An alanine, touched by three binder side chains at once, was the most distinctive residue of this site on a DUF433 domain-containing protein. It lay on a target helix whose small side chains left room for large ones from the binder.

Target sequence: MAEDLLALVVADPTVGHGQACIRGTRVPVSVVLDCLADGMSDGEIIAEYPSLTVSGIRAAAAYGARLAREDLVPLRTAP

The starting design, a 68-residue minibinder: SPEEIIRRYEVAKTNFLRVFERQEAGGGDPDDPDADENGFSIKKLAPALASFLRARRRFLRLLAALAQ

All the structures here were computed, and each gain or loss in binding reflects how a structure prediction model rated the variant's interface, with nothing measured.

That alanine was the target's Ala65. The binder's first helix covered it and its neighbours with Phe16, Leu17 and Phe20, while the second helix laid Ile42, Leu49 and Leu53 along a patch formed by target Leu33, Leu36 and Ala37. Around these contacts, binder Glu21, Asp36 and Arg56 formed salt bridges with target Arg69, Arg58 and Asp71, respectively.

## Variant 1: F20Q

Phe20, on the binder's first helix, rested against target Ala61, Ala62 and Ala65. With glutamine in its place, the variant was predicted to bind far worse than the starting design. It could not be placed on the target with confidence, so its contacts were unknown. Alanine methyl groups offer a polar amide nothing to pair with, and the broad, nonpolar ring probably covered them much better.

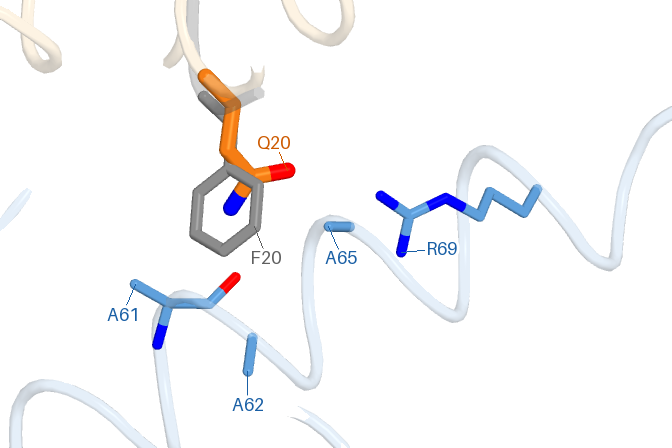
F20Q laid onto the earlier design's pose, with the old side chain gray, the new one orange, and target Ala61, Ala62, Ala65 and Arg69 blue. Here and below, any dashes link polar atoms that lie close in one sampled model; some don't hold up in repeat predictions, and the text doesn't count them.

## Variant 2: E10Q

This change removed the charge from Glu10, a first-helix residue with no consistent contact with the target. It was predicted to be harmless, and the starting design remained the current lead. The glutamine found no lasting partner either, which probably explains why so little happened.

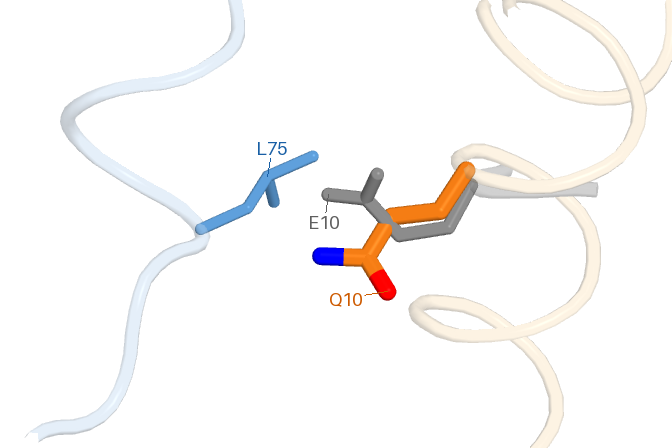
E10Q, shown with target Leu75.

## Variant 3: L45A

Leu45, on the binder's second helix, only grazed target Ala61. Cutting it back to alanine gave a variant that scored far below the current lead and had no reliable bound arrangement. So light a contact does not explain so large a loss. One possibility is that the leucine supported the binder's own packing, holding its contact residues in position.

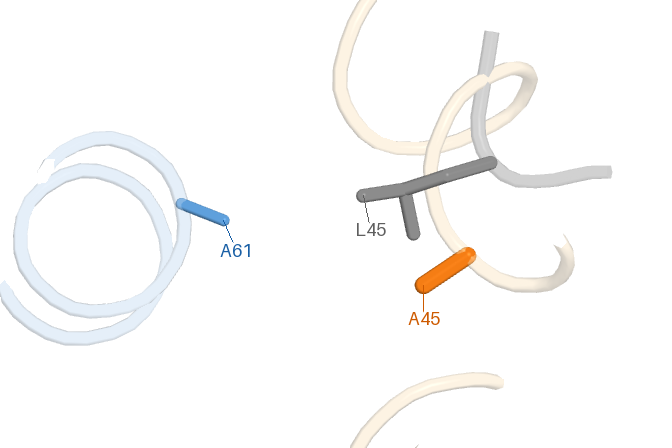
L45A, shown with target Ala61.

## Variant 4: F16T

Threonine replaced the binder's Phe16, whose ring lay over target Gly64 and Ala65. The change was predicted to be harmful, and the variant's position on the target was uncertain. Glycine has no side chain and leaves a shallow hollow on a helix surface. A short, partly polar threonine probably could not fill that space as the ring had.

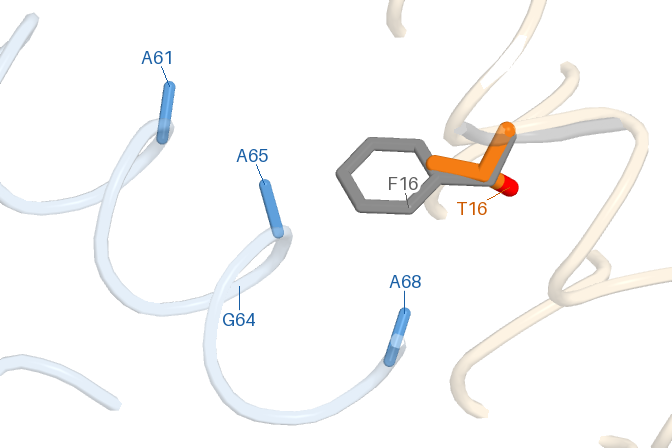
F16T laid onto the earlier design's pose, with target Ala61, Gly64, Ala65 and Ala68.

## Variant 5: I42V

Near the start of the binder's second helix, Ile42 touched target Leu36 and Arg58. The valine variant, smaller by one carbon, scored above the starting design and became the current lead. Val42 kept the contact with Leu36 but no longer leaned on Arg58. The shorter branched side chain may have fitted more comfortably, although the contacts alone do not account for the gain.

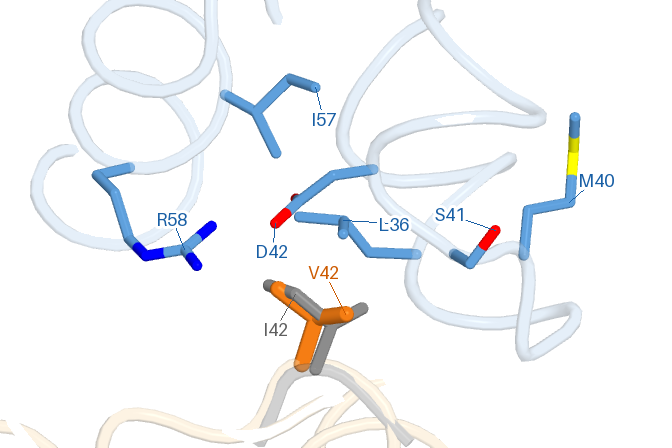
I42V among target Leu36, Met40, Ser41, Asp42, Ile57 and Arg58.

## Variant 6: F16L

With I42V carried forward, leucine took the place of binder Phe16 over target Gly64 and Ala65. This variant was predicted to bind far worse, and no trustworthy pose emerged. Since leucine is also hydrophobic, greasiness alone was apparently not enough. Together with the threonine result, this suggested that the flat stretch of target helix needed the reach and shape of a ring.

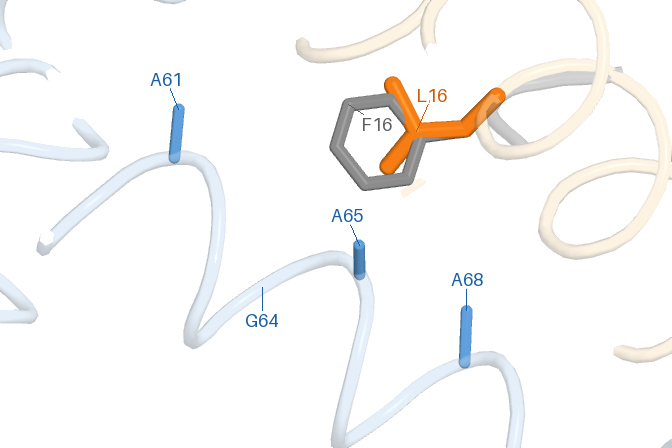
F16L laid onto the earlier design's pose, beside target Ala61, Gly64, Ala65 and Ala68.

## Variant 7: R56E

In the current lead, Arg56 of the second helix lay against target Leu67. Reversing its charge was predicted to be harmful. Glu56 gave up that contact and only brushed target Pro74. The arginine had paired with target Asp71 in the starting design, so the loss may have combined poorer packing with repulsion between two nearby acids.

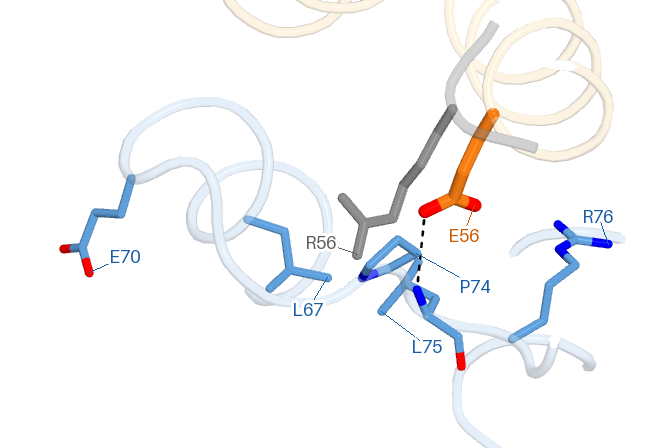
R56E with target Leu67, Glu70, Pro74, Leu75 and Arg76.

## Variant 8: E10F

Binder Glu10, now in glancing contact with target Asp71 and Leu72, was changed to phenylalanine. The variant scored about level with the current lead and was not kept. Its ring merely skimmed Asp71, so the added hydrophobic surface apparently had nowhere to bury itself.

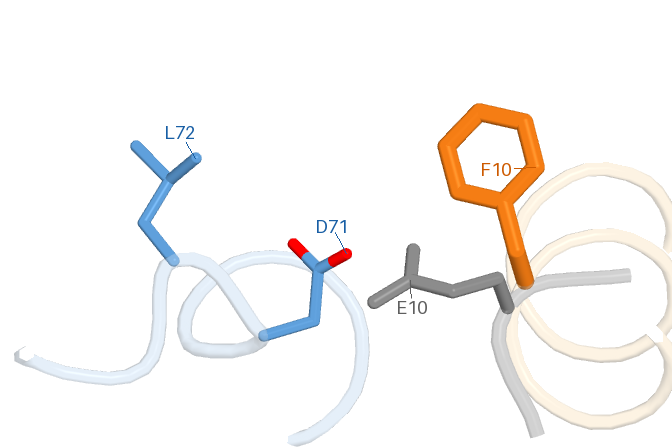
E10F beside target Asp71 and Leu72.

## Variant 9: L49W

Leu49, on the binder's second helix, sat against target Leu33, Leu36 and Ala37. Tryptophan there scored far below the current lead.

The new side chain kept those partners, reached target Gly64 and formed a hydrogen bond to the backbone of Leu33. Elsewhere, binder Glu24, Val42 and Ala46 gained contacts with target Ala2, Asp42 and Leu36, respectively. However, binder Val42 came away from target Leu36, and binder Leu53 from target Leu33. The bulky indole probably disturbed how the whole helix was seated, and the new contacts did not make up for it.

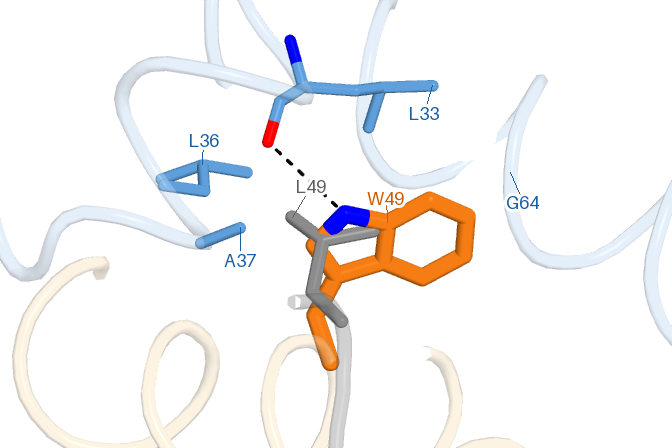
L49W with target Leu33, Leu36, Ala37 and Gly64.

## Variant 10: V19A

Val19, on the binder's first helix, had no regular partner on the target. Changing it to alanine was predicted to be helpful, and the current lead became I42V+V19A. Ala19 had no such partner either, so direct contacts did not explain the result. Alanine favors helices more than the beta-branched valine does, and it may have steadied the segment carrying Phe16 and Phe20.

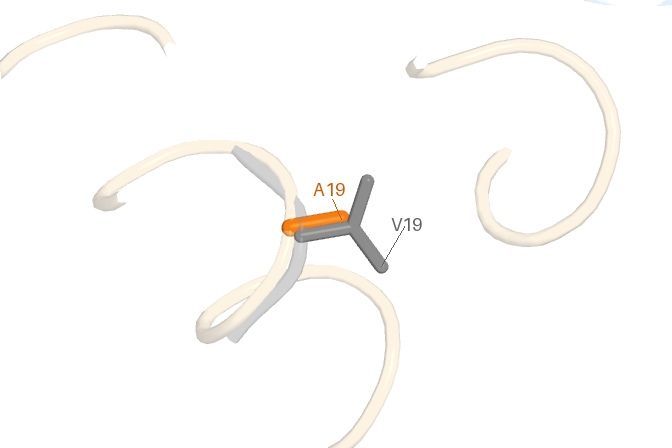
V19A, with no target residue near enough to be drawn.

## Variant 11: K13Y

Binder Lys13 reached from the first helix to target Ala68, Asp71 and Leu72, and hydrogen-bonded to the backbone of Asp71. Tyrosine in its place was predicted to be very harmful, leaving no dependable model of the complex. Lysine is slender and flexible, and a rigid ring may have been too wide for the space at the end of the target helix.

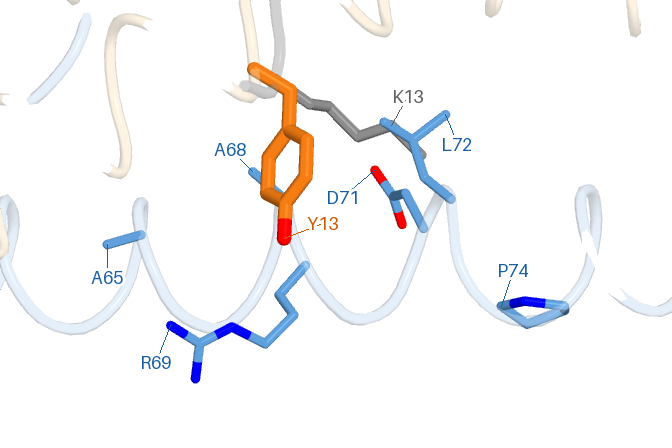
K13Y with target Ala65, Ala68, Arg69, Asp71, Leu72 and Pro74.

## Variant 12: E10Q

Glutamine was tried at binder position 10 in the I42V+V19A background, where Glu10 lightly touched target Leu72. The variant was predicted to bind about as well as the current lead, which stayed. Gln10 made no persistent contact, and binder Lys13 lost both its packing and its backbone hydrogen bond with target Asp71. Those interactions therefore seemed to contribute little.

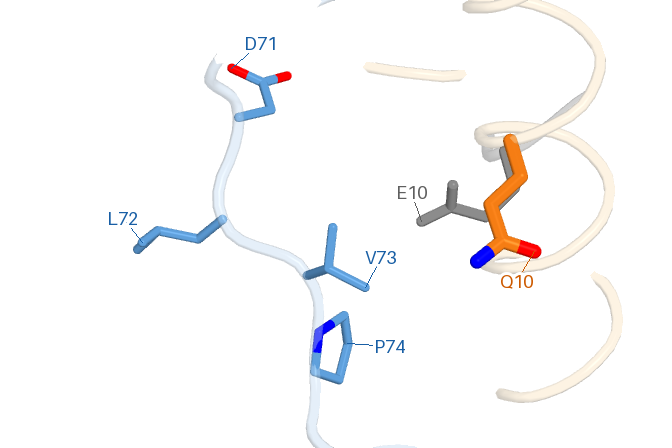
E10Q with target Asp71, Leu72, Val73 and Pro74.

## Variant 13: T14D

Aspartate replaced Thr14, a first-helix residue that just reached target Leu72. The change was predicted to be harmless and was not carried forward. Asp14 had no stable contact with the target. Binder Phe59 picked up target Pro74, while binder Lys13 again let go of target Asp71. These shifts at the edge of the interface were presumably minor or offset each other.

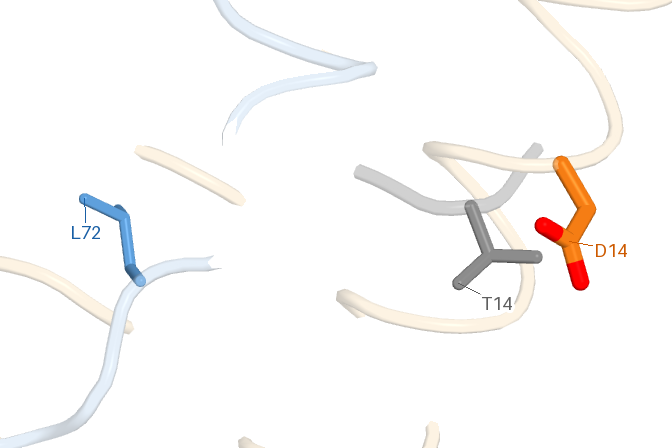
T14D beside target Leu72.

## Variant 14: L45Y

Binder Leu45, still in marginal contact with target Ala61, was changed to tyrosine. The result was predicted to bind far worse, and its placement was too uncertain for contacts to be read. With both alanine and tyrosine faring badly, the position looked like a confined space that needed to be filled without being crowded.

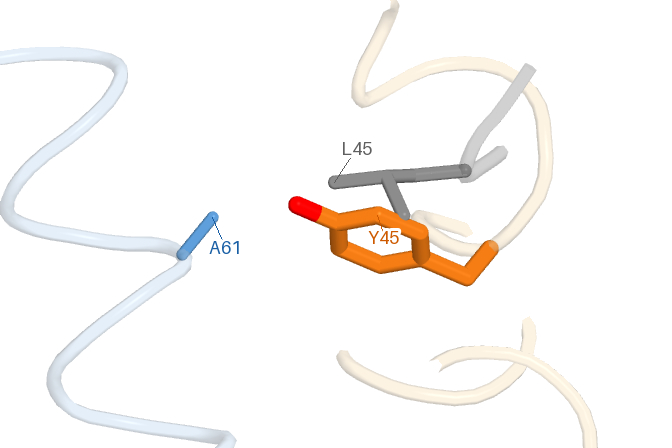
L45Y, shown with target Ala61.

## Variant 15: E10R

This change reversed the charge of binder Glu10, which grazed target Leu72. It scored roughly even with the current lead and was left behind. Arg10 settled on no target residue, and binder Lys13 stopped packing against target Asp71. Although that aspartate was in the neighbourhood, the arginine formed no salt bridge with it, perhaps because it stayed mostly in solvent.

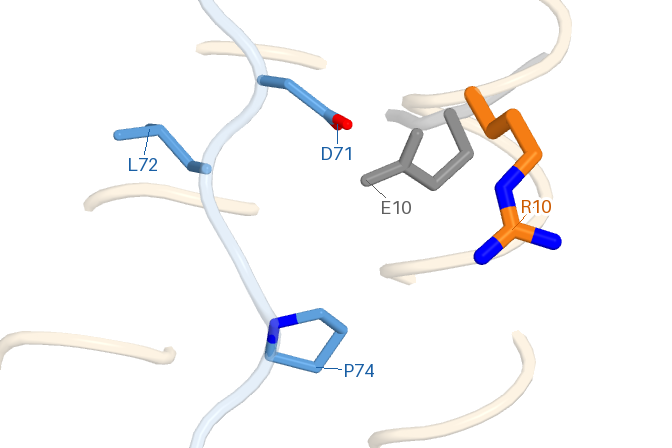
E10R with target Asp71, Leu72 and Pro74.

## Variant 16: E10D

Aspartate kept the charge of binder Glu10 but shortened the side chain that had brushed target Leu72. Predicted binding was essentially unchanged, and the current lead stood. Asp10 made no steady contact, suggesting that the faint touch on Leu72 was dispensable.

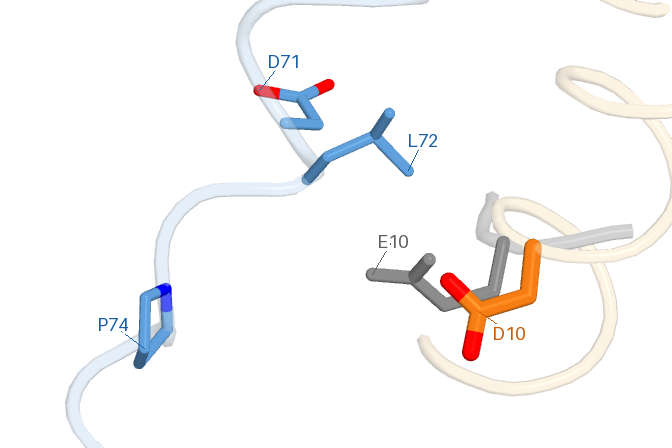
E10D with target Asp71, Leu72 and Pro74.

## Variant 17: E24L

At the end of the binder's first helix, Glu24 lay against target Ala2. The leucine variant was predicted to bind better, making I42V+V19A+E24L the current lead. Leu24 touched the same alanine, while binder Lys13 lost its packing and backbone hydrogen bond with target Asp71. The gain probably came from better-matched chemistry, since leucine can cover a methyl group without the cost of stripping water from a carboxylate.

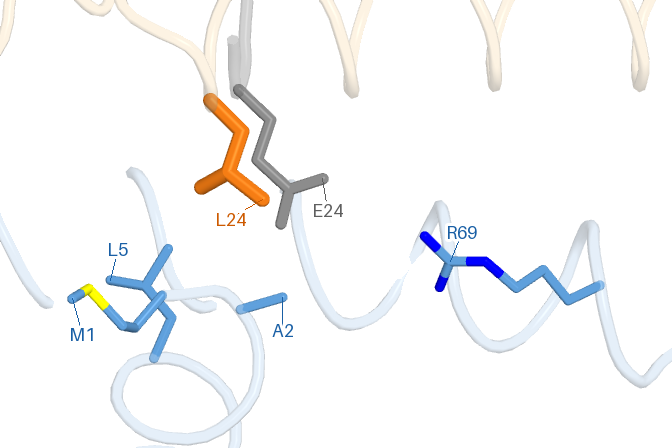
E24L with target Met1, Ala2, Leu5 and Arg69.

## Variant 18: E10Q

In this background binder Glu10 had no lasting target contact, and it was again changed to glutamine. The variant scored about the same as the current lead and was not adopted. This time Gln10 rested on target Val73, and binder Lys13 gained a hydrogen bond to the backbone of target Ala68. Both may have been too exposed to add much.

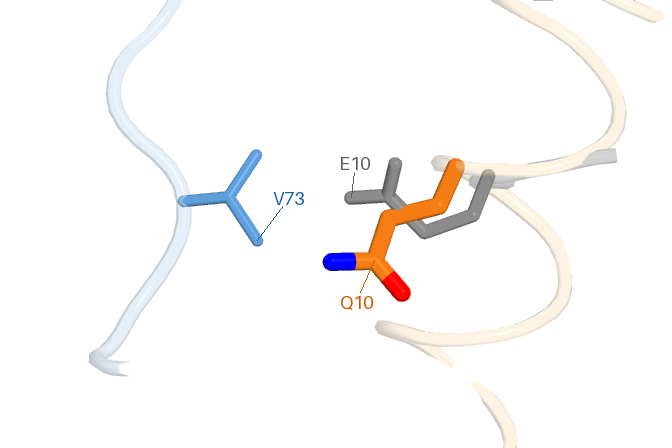
E10Q beside target Val73.

## Variant 19: L45I

Binder Leu45, which skimmed target Ala61, was exchanged for its isomer isoleucine. The change was predicted to be harmless, though it did not displace the current lead. Ile45 touched Ala61 just as lightly. Set beside the alanine and tyrosine variants, this suggested that nonpolar volume mattered more here than the exact branching.

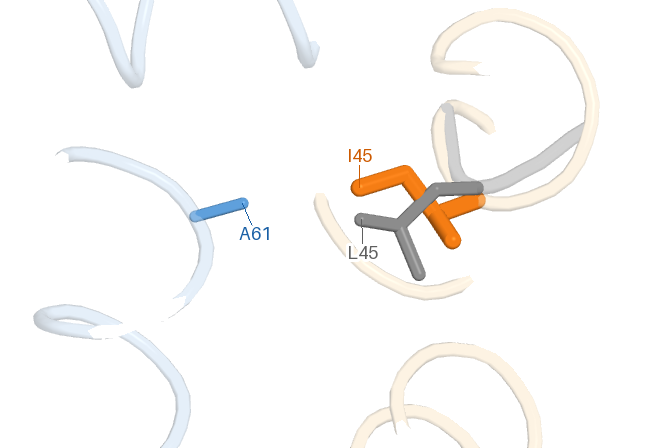
L45I, shown with target Ala61.

## The final design

The best design was I42V+V19A+E24L, which scored far above the starting design and had a confidently predicted interface.

Its sequence: SPEEIIRRYEVAKTNFLRAFERQLAGGGDPDDPDADENGFSVKKLAPALASFLRARRRFLRLLAALAQ

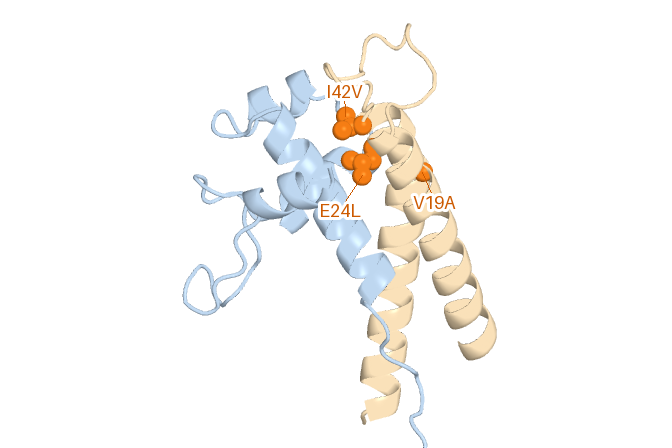
The whole final complex, with the target pale blue, the binder pale orange, and the side chains changed by I42V+V19A+E24L as orange spheres.

## What this target wants from a binder

The predictions favored aromatic rings over the target's small residues, with binder Phe16 on Gly64 and Ala65, and binder Phe20 on Ala61, Ala62 and Ala65. Threonine or leucine at 16 and glutamine at 20 were all disfavored. Against target Leu33, Leu36 and Ala37, moderately sized aliphatic side chains did best: valine was preferred to isoleucine at binder position 42, and leucine strongly to tryptophan at 49. Position 45 called for leucine or isoleucine despite hardly meeting the target.

Toward the edges, the predictions favored lysine over tyrosine at binder position 13, arginine over glutamate at 56, and leucine over glutamate at 24, opposite target Ala2. Alanine was preferred at 19, possibly for the sake of the binder's own helix. The final model also had salt bridges from binder Glu21, Asp36 and Arg56 to target Arg69, Arg58 and Asp71, although the first two were never tested by a change.

Binder position 10 accepted everything tried and position 14 accepted aspartate, with no predicted benefit at either. The changes to avoid, by these predictions, were removing either central ring, putting bulky aromatics at 13, 45 or 49, shrinking 45 to alanine, and placing an acid at 56.